# Residue replacements in a minibinder against a Chloroflexota metallopeptidase family protein

The target is a metallopeptidase family protein from Chloroflexota.

Target sequence: MRRRRLRITPELVERVWSEILAALPPDLRRAVDNLAVLLEEEPDPEHRQALGLPPGEHLYGMFEGPAWAERERAPIAWPSRIRIFRRPLEADFGDDPFRLRAELRRTLLHELGHYFGLSEEAMSRLGLE

Starting binder sequence: MLKNLPKLTKKQKKELVKYVAQMIDVFKKFGIEIDIDDLLEEKKKYKKTDPELYKLIKKFFKKKKKEYKKIKKEEKKKQ

Predicted complex (target, then binder):
Amino acid sequence: MRRRRLRITPELVERVWSEILAALPPDLRRAVDNLAVLLEEEPDPEHRQALGLPPGEHLYGMFEGPAWAERERAPIAWPSRIRIFRRPLEADFGDDPFRLRAELRRTLLHELGHYFGLSEEAMSRLGLE
Amino acid sequence: MLKNLPKLTKKQKKELVKYVAQMIDVFKKFGIEIDIDDLLEEKKKYKKTDPELYKLIKKFFKKKKKEYKKIKKEEKKKQ
Repeated sequence: MRRRRLRITPELVERVWSEILAALPPDLRRAVDNLAVLLEEEPDPEHRQALGLPPGEHLYGMFEGPAWAERERAPIAWPSRIRIFRRPLEADFGDDPFRLRAELRRTLLHELGHYFGLSEEAMSRLGLE
Repeated sequence: MLKNLPKLTKKQKKELVKYVAQMIDVFKKFGIEIDIDDLLEEKKKYKKTDPELYKLIKKFFKKKKKEYKKIKKEEKKKQ
């Protein structure tokens, strides 16, 4: 077995996201139709400052744009997005392909919770932190 | 529990709470351990500020809690 074999690719993100979408009831899946998932290398300083993160703490993903409850009043030019940050995830979990995939899924579920307006406190109580 | 909501109609609040309750099912399917009682404690934040939302959260999450108790009983019978 090769060390550092698994990298987060657009294909892996799409596969994990598709698994989550397949688990949604039809009406919930339709509510998520306009939510885009983007893979980026790492968060930029503006993302970290907007979230108030301590220096050096890794950020695996973030939700950006109007939440579901806000979409009717949001300009069409402001899509709802989940951003996944490749380098932090690989840095913390890249030596264990099973764990890397599991943490990618947990990150996506976390940001999906934010799309529906769940607070960080609610996410922590749900075990998504 | 729910952050920075815009002003919502009663219908929109009901849809939102329904979707959140469905999301809990999805989390559980992917192995996330859920304590619905802990989550229900968070509804206290809305009792004064948004009683309509408070009642909806209570209704939908109590129904979810009852459903999960039934599932746990069936799992114990399967050994």

All structures, and all verdicts on whether binding rises, falls or stays level, are computed rather than measured.

## 1. E33R/I34V

Binder loop residues E33 and I34 both lie by target L126, though only I34 rests firmly against it. E33R/I34V versus the starting design, the initial template: a tie in predicted binding. R33 and V34 only graze L126, so close contact from position 34 seems dispensable. The template stays.

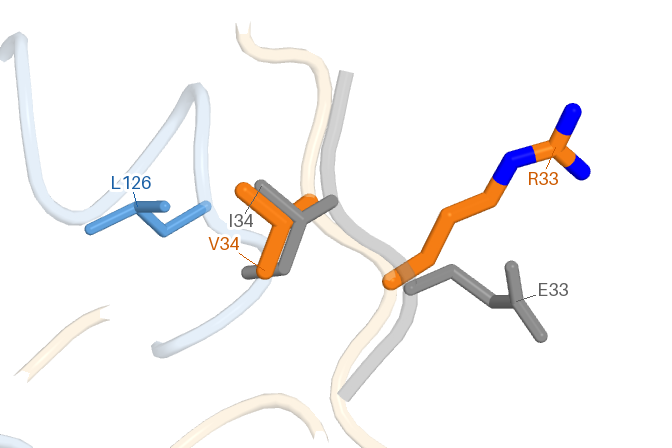
E33R/I34V beside target L126, with old side chains gray, new ones orange and target residues blue. Throughout, dashed lines are the polar contacts of just the one model drawn; only those that persist from model to model count as bonds in the text.

## 2. P6A/Y19F/F30D/I32D

Binder P6 touches target A69 and E70, while Y19 spans target D27, L28, A31, W68 and F116. F30 sits against target I20, A23, R105 and L109, and I32 against target G127 and L128. For this candidate, predicted affinity declines sharply. No reliable pose emerges. Placing two aspartates against largely nonpolar surface is the likeliest cause, though no replacement is isolated.

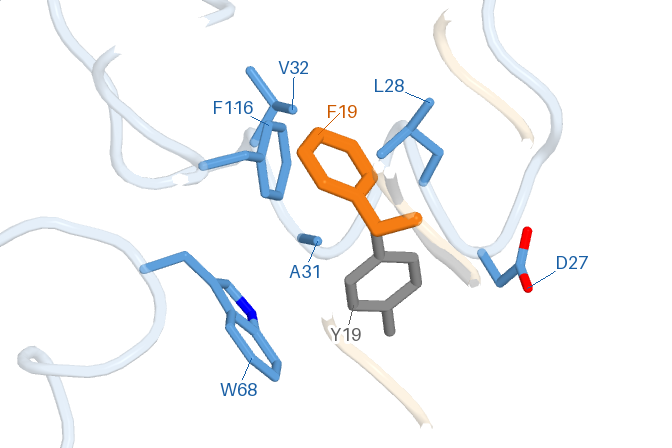
Y19F, with the candidate overlaid on the template's pose, among target D27, L28, A31, V32, W68 and F116.

## 3. K3Y/E15H/F30L/E42H

Binder K3 hydrogen-bonds backbone to backbone with target G117, E15 leans on target W68, F30 covers the patch around target I20, and E42 forms a salt bridge with target R125. On evaluation, this binder is predicted to bind more weakly than the template. Y3 and H15 keep those contacts, and H42 hydrogen-bonds to target E121 and R125. The smaller L30 loses target A23 and R105, which may explain the decline.

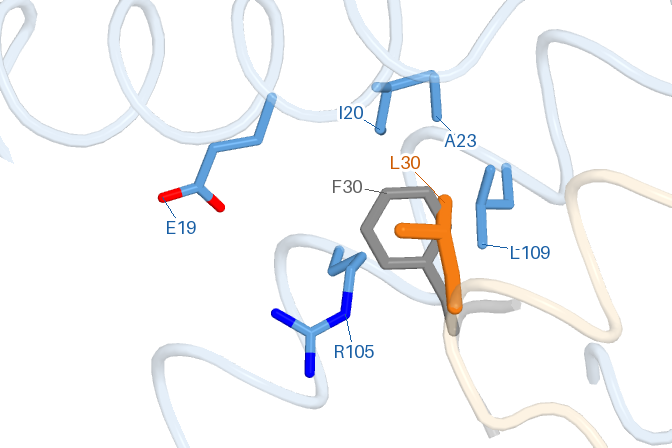
F30L near target E19, I20, A23, R105 and L109.

## 4. L2R/Q22I

Binder L2, in the N-terminal loop, rests on target L118, and Q22, in helix 1, meets target P25 and L28. The computed consequence of L2R/Q22I: binding worsens. I22 keeps both neighbors, but R2 finds no lasting partner, and the backbone pairing with target G117 and S119 disappears. The leucine probably helps hold this loop in place.

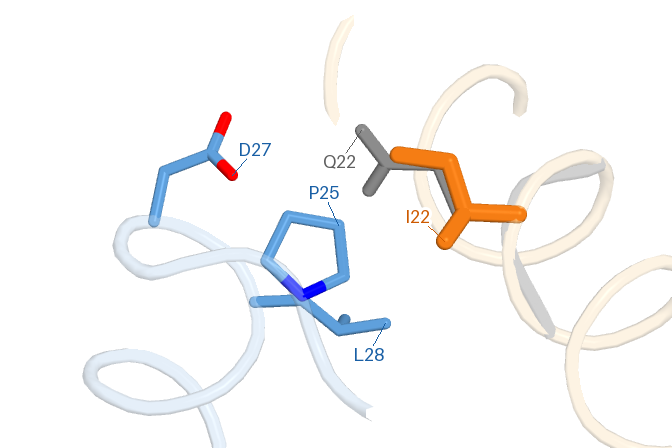
Q22I near target P25, D27 and L28.

## 5. K3E/K18R/Y19F/F30Y

Binder K3 lies along target G117 and S119, K18 pairs with target D27, Y19 reaches from target D27 to W68, and F30 contacts the target's I20 patch. Entry for this candidate: a predicted regression from the template. R18 and F19 preserve their contacts. E3 approaches the like-charged target E121, while Y30 loses I20 and hydrogen-bonds to the backbone of target E19. The added hydroxyl may pull the ring from its seat.

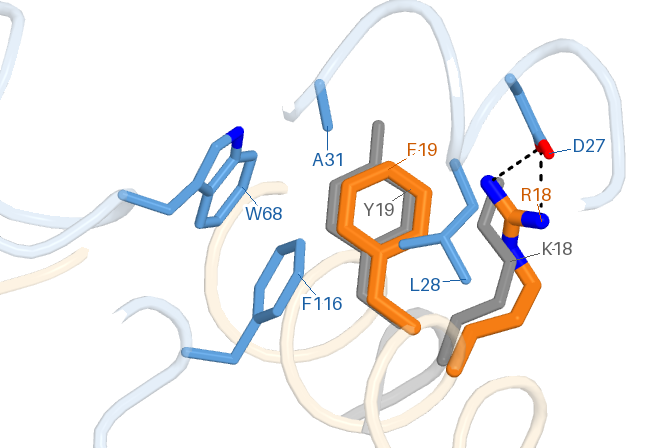
Y19F/K18R among target D27, L28, A31, W68 and F116.

## 6. E15D/Y19Q

In binder helix 1, E15 and Y19 both touch target W68. E15D/Y19Q versus the template: a tie in modelled binding. D15 disengages, and Q19 retains only target L28 and F116. An aromatic ring at position 19 appears unnecessary, although new binder loop contacts with target E70, H114 and L118 may compensate.

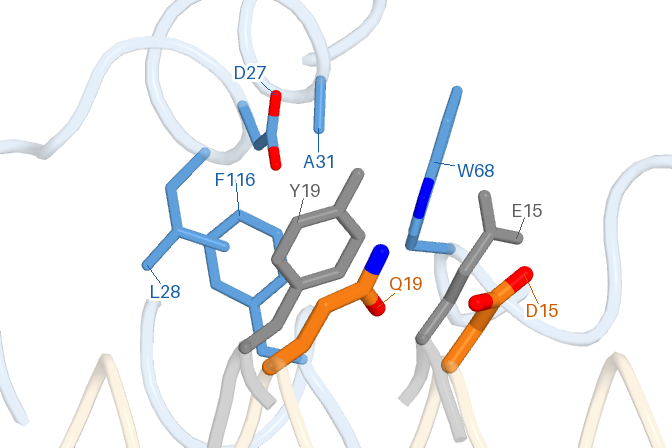
Y19Q/E15D among target D27, L28, A31, W68 and F116.

## 7. L16F/V26I

Along the same helix, binder L16 contacts target W68, and V26 contacts target L24. For the L16F/V26I candidate, expected affinity declines. I26 adds target A23, while F16 leaves W68 for target L118, and binder P6 and L8 lose target A69. The bulkier ring may disturb the neighboring loop.

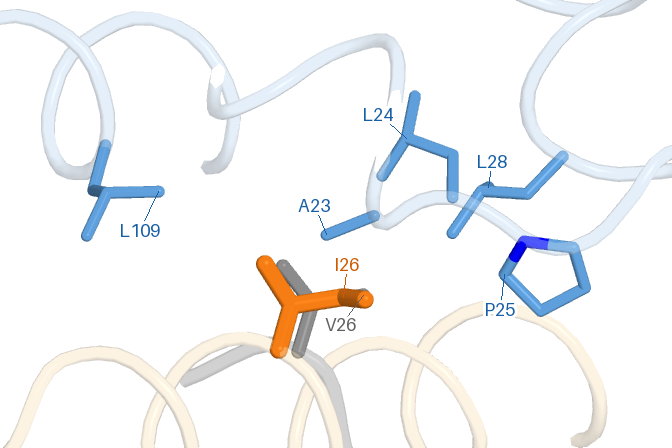
V26I near target A23, L24, P25, L28 and L109.

## 8. K3E/E42L

Binder K3 runs beside target G117 and S119, and E42, in helix 2, is salt-bridged to target R125. On evaluation, K3E/E42L is predicted to bind more strongly than the template. E3 keeps the lysine's contacts. L42 gives up the salt bridge but lies across target E121, A122 and R125, and binder D38 gains a hydrogen bond to R125. Broader nonpolar packing on this target helix plausibly outweighs the lost charge pair. Both replacements enter the template.

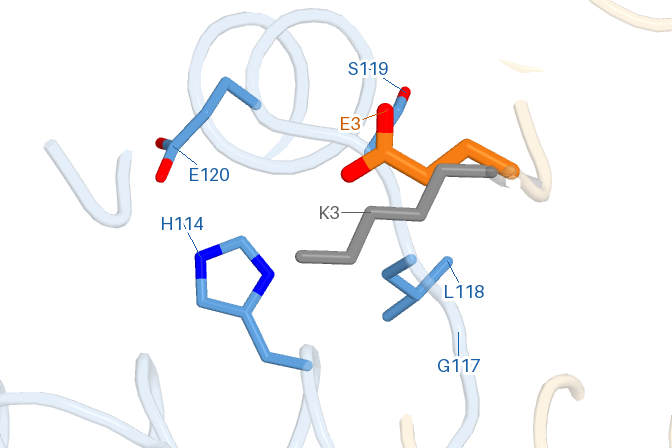
K3E near target H114, G117, L118, S119 and E120.

## 9. K7E/Y19D/M23F/L42W

The backbone of binder K7 hydrogen-bonds to target R73. Binder Y19 and M23 share target L28 and F116, with M23 also reaching target L112, and L42 covers target E121, A122 and R125. The computed consequence of these replacements: binding worsens greatly. The binder cannot be placed with confidence. A charge against nonpolar surface at position 19, or crowding at 23 or 42, could be responsible.

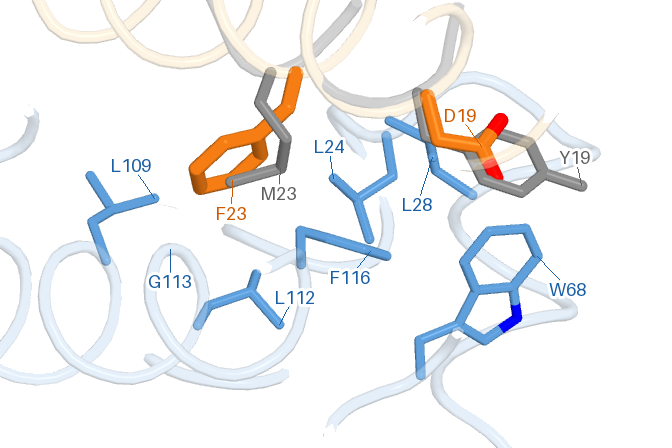
M23F/Y19D with target L24, L28, W68, L109, L112, G113 and F116.

## 10. L2I/E3K/E15K/I24L

Binder L2 and E3 follow target G117 through S119, E15 touches target W68, and I24 touches target L126. Entry for this candidate: no predicted change from the template. K15 adds a salt bridge with target E72, but I2 loses target L118 and binder L24 only skims L126. K3 keeps the backbone bond. Gains and losses may cancel, and nothing is carried forward.

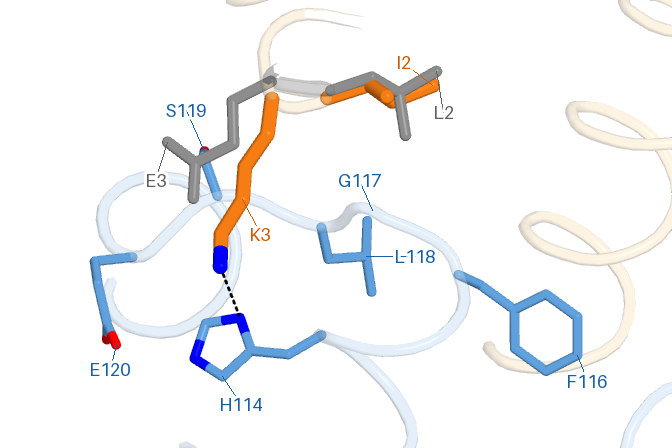
E3K/L2I near target H114, F116, G117, L118, S119 and E120.

## 11. E15K/I24L/I32V/K62L

Binder E15, I24 and I32 contact target W68, L126 and L128, respectively, while K62, in helix 3, has no stable target partner. This candidate versus the template in predicted binding: advantage to the candidate. K15 again pairs with target E72, binder L24 again skims L126, and V32 reaches both L126 and L128.

Since E15K/I24L also appears in the preceding tie, the gain may come from I32V, from leaving out L2I/E3K, or from an effect of K62L that contacts do not reveal. All four replacements enter the template.

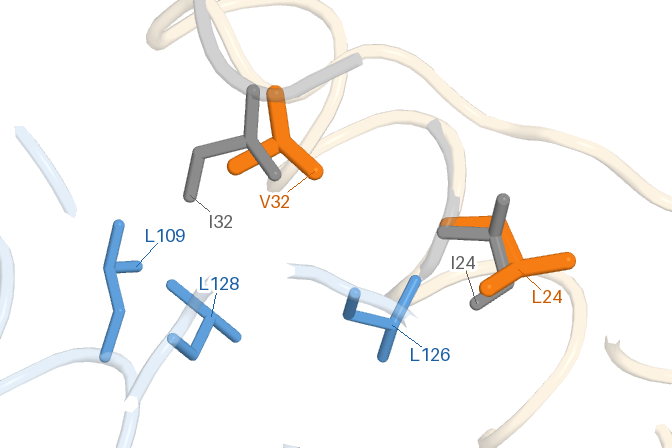
I32V/I24L near target L109, L126 and L128.

## 12. Y19L/I34V

Binder Y19 spans target D27, L28, A31, W68 and F116, and I34 now only brushes target L126. For the Y19L/I34V candidate, predicted affinity holds steady. L19 reaches the same partners and V34 settles against L126, though binder K18 loses its salt bridge to D27. Leucine seems to supply enough nonpolar surface. The template is retained.

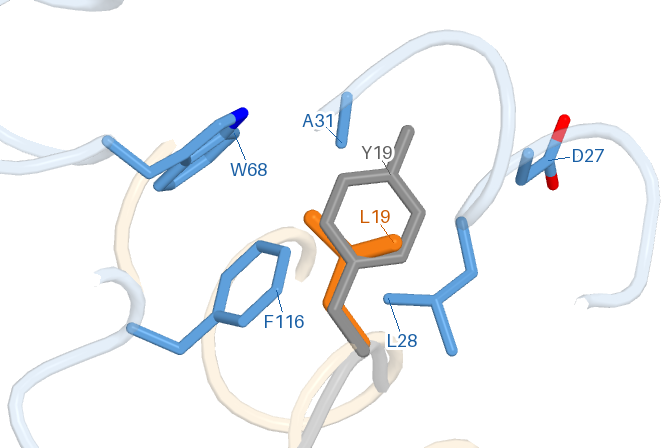
Y19L among target D27, L28, A31, W68 and F116.

## 13. K14E/I34V

Binder K14, in helix 1, makes no lasting target contact, and I34 grazes target L126. On evaluation, K14E/I34V is expected to bind about as strongly as the template. E14 stays unengaged and V34 contacts L126 more firmly. Both positions appear peripheral, and neither replacement is kept.

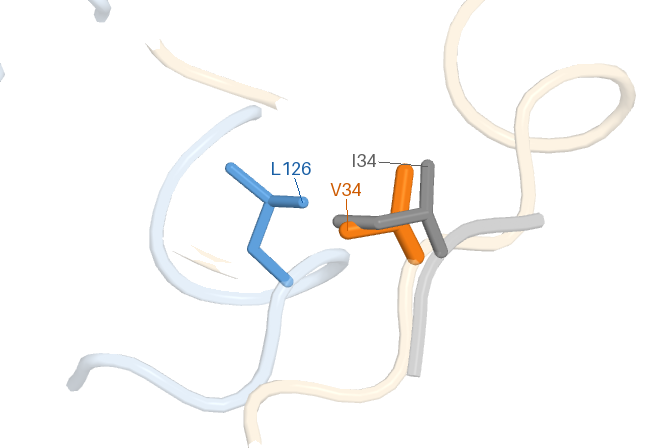
I34V beside target L126.

## 14. Y19W/L42G

Binder Y19 occupies the surface around target L28 and W68, and L42 covers target E121, A122 and R125. The modelled consequence of Y19W/L42G: binding worsens. W19 keeps the tyrosine's partners and hydrogen-bonds to target D27, which loses its salt bridge with binder K18. G42 holds no stable contact. Glycine removes the packing side chain and tends to destabilize helices, making it the likelier cause.

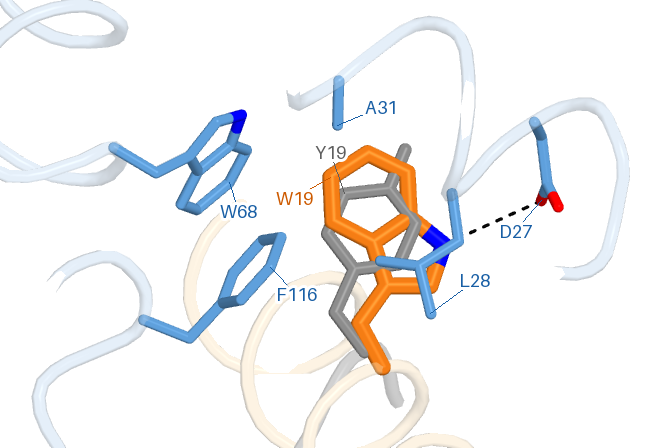
Y19W among target D27, L28, A31, W68 and F116.

## 15. L16T/I34V

Binder L16 sits against target W68 and F116, with I34 at the edge of target L126. Entry for L16T/I34V: predicted binding matches the template, which stays. T16 retains W68 but loses F116, and V34 again meets L126. Position 16 apparently tolerates a smaller side chain.

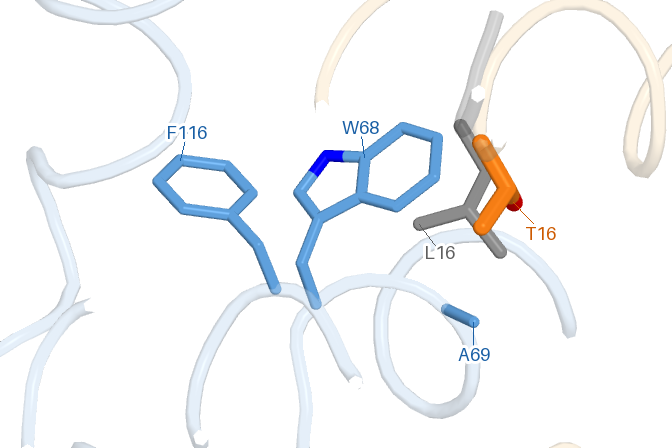
L16T near target W68, A69 and F116.

## 16. P6L/K15L/V32L/L42E

Binder P6 touches target A69, E70 and R73, and K15 pairs with target E72. V32 contacts target L126 and L128, and L42 covers target E121, A122 and R125. This candidate versus the template in computed binding: advantage to the template.

L6 trades its packing for a backbone hydrogen bond to R73, L15 loses the salt bridge, and L32 loses L126. E42 pairs with R125 again but sits near the like-charged E121. Any of these could contribute, and the result fits a preference for leucine at position 42.

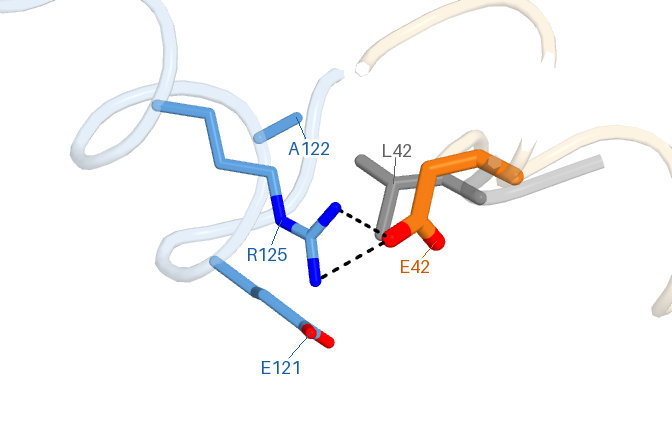
L42E near target E121, A122 and R125.

## 17. L2R/E3D/V26P/E41I

Binder L2 and E3 track target G117 through S119, V26 contacts target A23 and L24, and E41 forms a salt bridge with target R125. For this candidate, predicted affinity falls steeply. There is no trustworthy pose to inspect. Proline probably distorts helix 1, since it lacks the backbone hydrogen a helix needs, and R2 may again loosen the N-terminal loop.

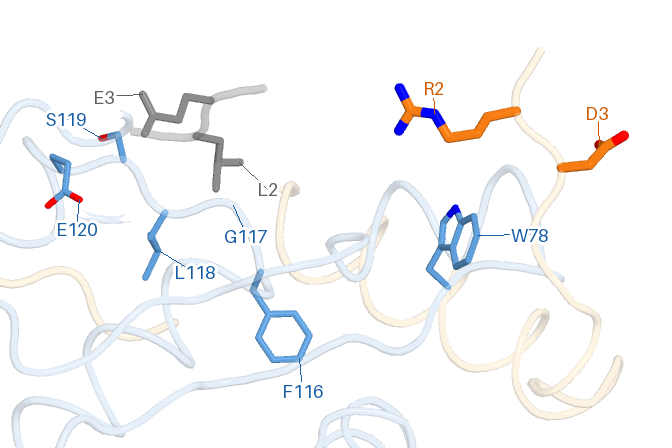
L2R/E3D, with the candidate overlaid on the template's pose, near target W78, F116, G117, L118, S119 and E120.

## 18. Q22L/E41L

Binder Q22 rests on target P25, and E41, in helix 2, pairs with target R125. On evaluation, Q22L/E41L is predicted to bind about as strongly as the template. L22 keeps P25, while L41 only brushes R125, suggesting that this salt bridge contributes little. The template is unchanged.

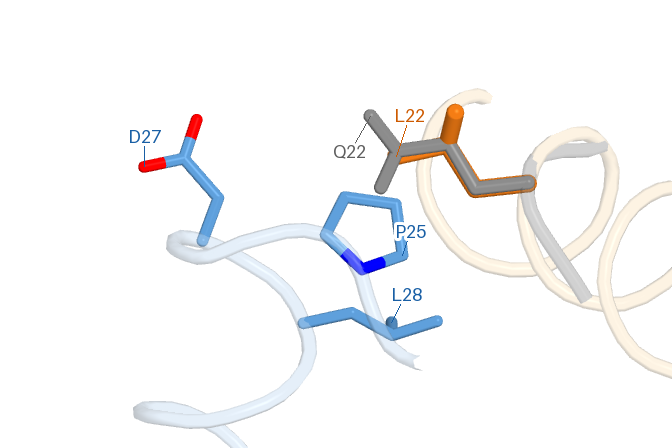
Q22L near target P25, D27 and L28.

## 19. L16F/Q22Y

Binder L16 contacts target W68 and F116, and Q22 contacts target P25. The predicted consequence of L16F/Q22Y: binding worsens. F16 adds target A69 and G117, and Y22 adds target L28. However, binder L2, K18 and V26 lose their contacts with target G117, D27 and A23, respectively. As in candidate 7, extra bulk may displace neighbors, although F16 is never tested alone.

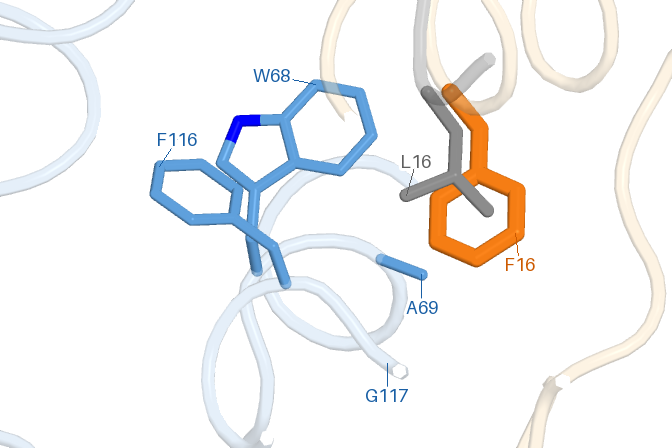
L16F near target W68, A69, F116 and G117.

## The best design and what the target favors

The best design is candidate 11, which carries K3E/E15K/I24L/I32V/E42L/K62L and is predicted to bind far better than the start, with a confidently modelled interface.

Final binder sequence: MLENLPKLTKKQKKKLVKYVAQMLDVFKKFGVEIDIDDLLELKKKYKKTDPELYKLIKKFFLKKKKEYKKIKKEEKKKQ

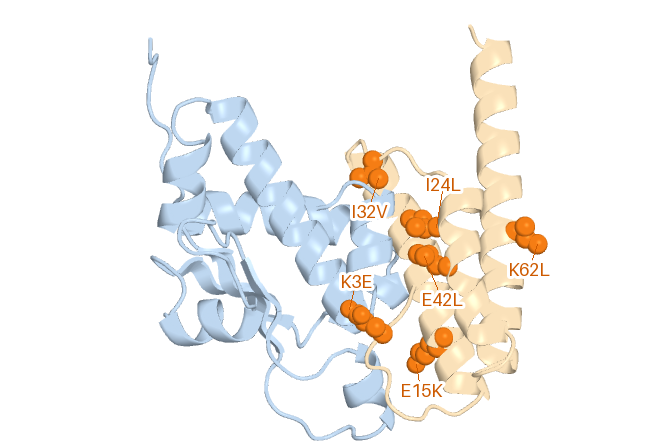
The whole final complex, with the target pale blue, the binder pale orange and side chains that differ from the start as orange spheres.

The predictions favor a nonpolar face on binder helix 1, where M23, V26, F27 and F30 cover target I20, A23, L24, L28, L109, L112, F116 and L118. Phenylalanine looks preferable at position 30, since every candidate replacing it fares worse, though always alongside other replacements. Position 19 accepts tyrosine, leucine or glutamine, and position 16 accepts leucine or threonine.

Around that face, the predictions favor leucine at binder position 42, across target E121, A122 and R125, and a compact nonpolar residue at 32, beside target L126 and L128. Leucine or isoleucine at position 2 appears to support backbone pairing with target G117 and S119, while position 3 takes either charge. Lysine at 15 complements target E72, but the salt bridges from binder K18 and E41 seem expendable.

The predictions argue against aspartate at binder positions 19, 30 and 32, arginine at 2, phenylalanine at 16, proline at 26, and glycine or glutamate at 42. Each of these cautions is inferred from candidates with several replacements.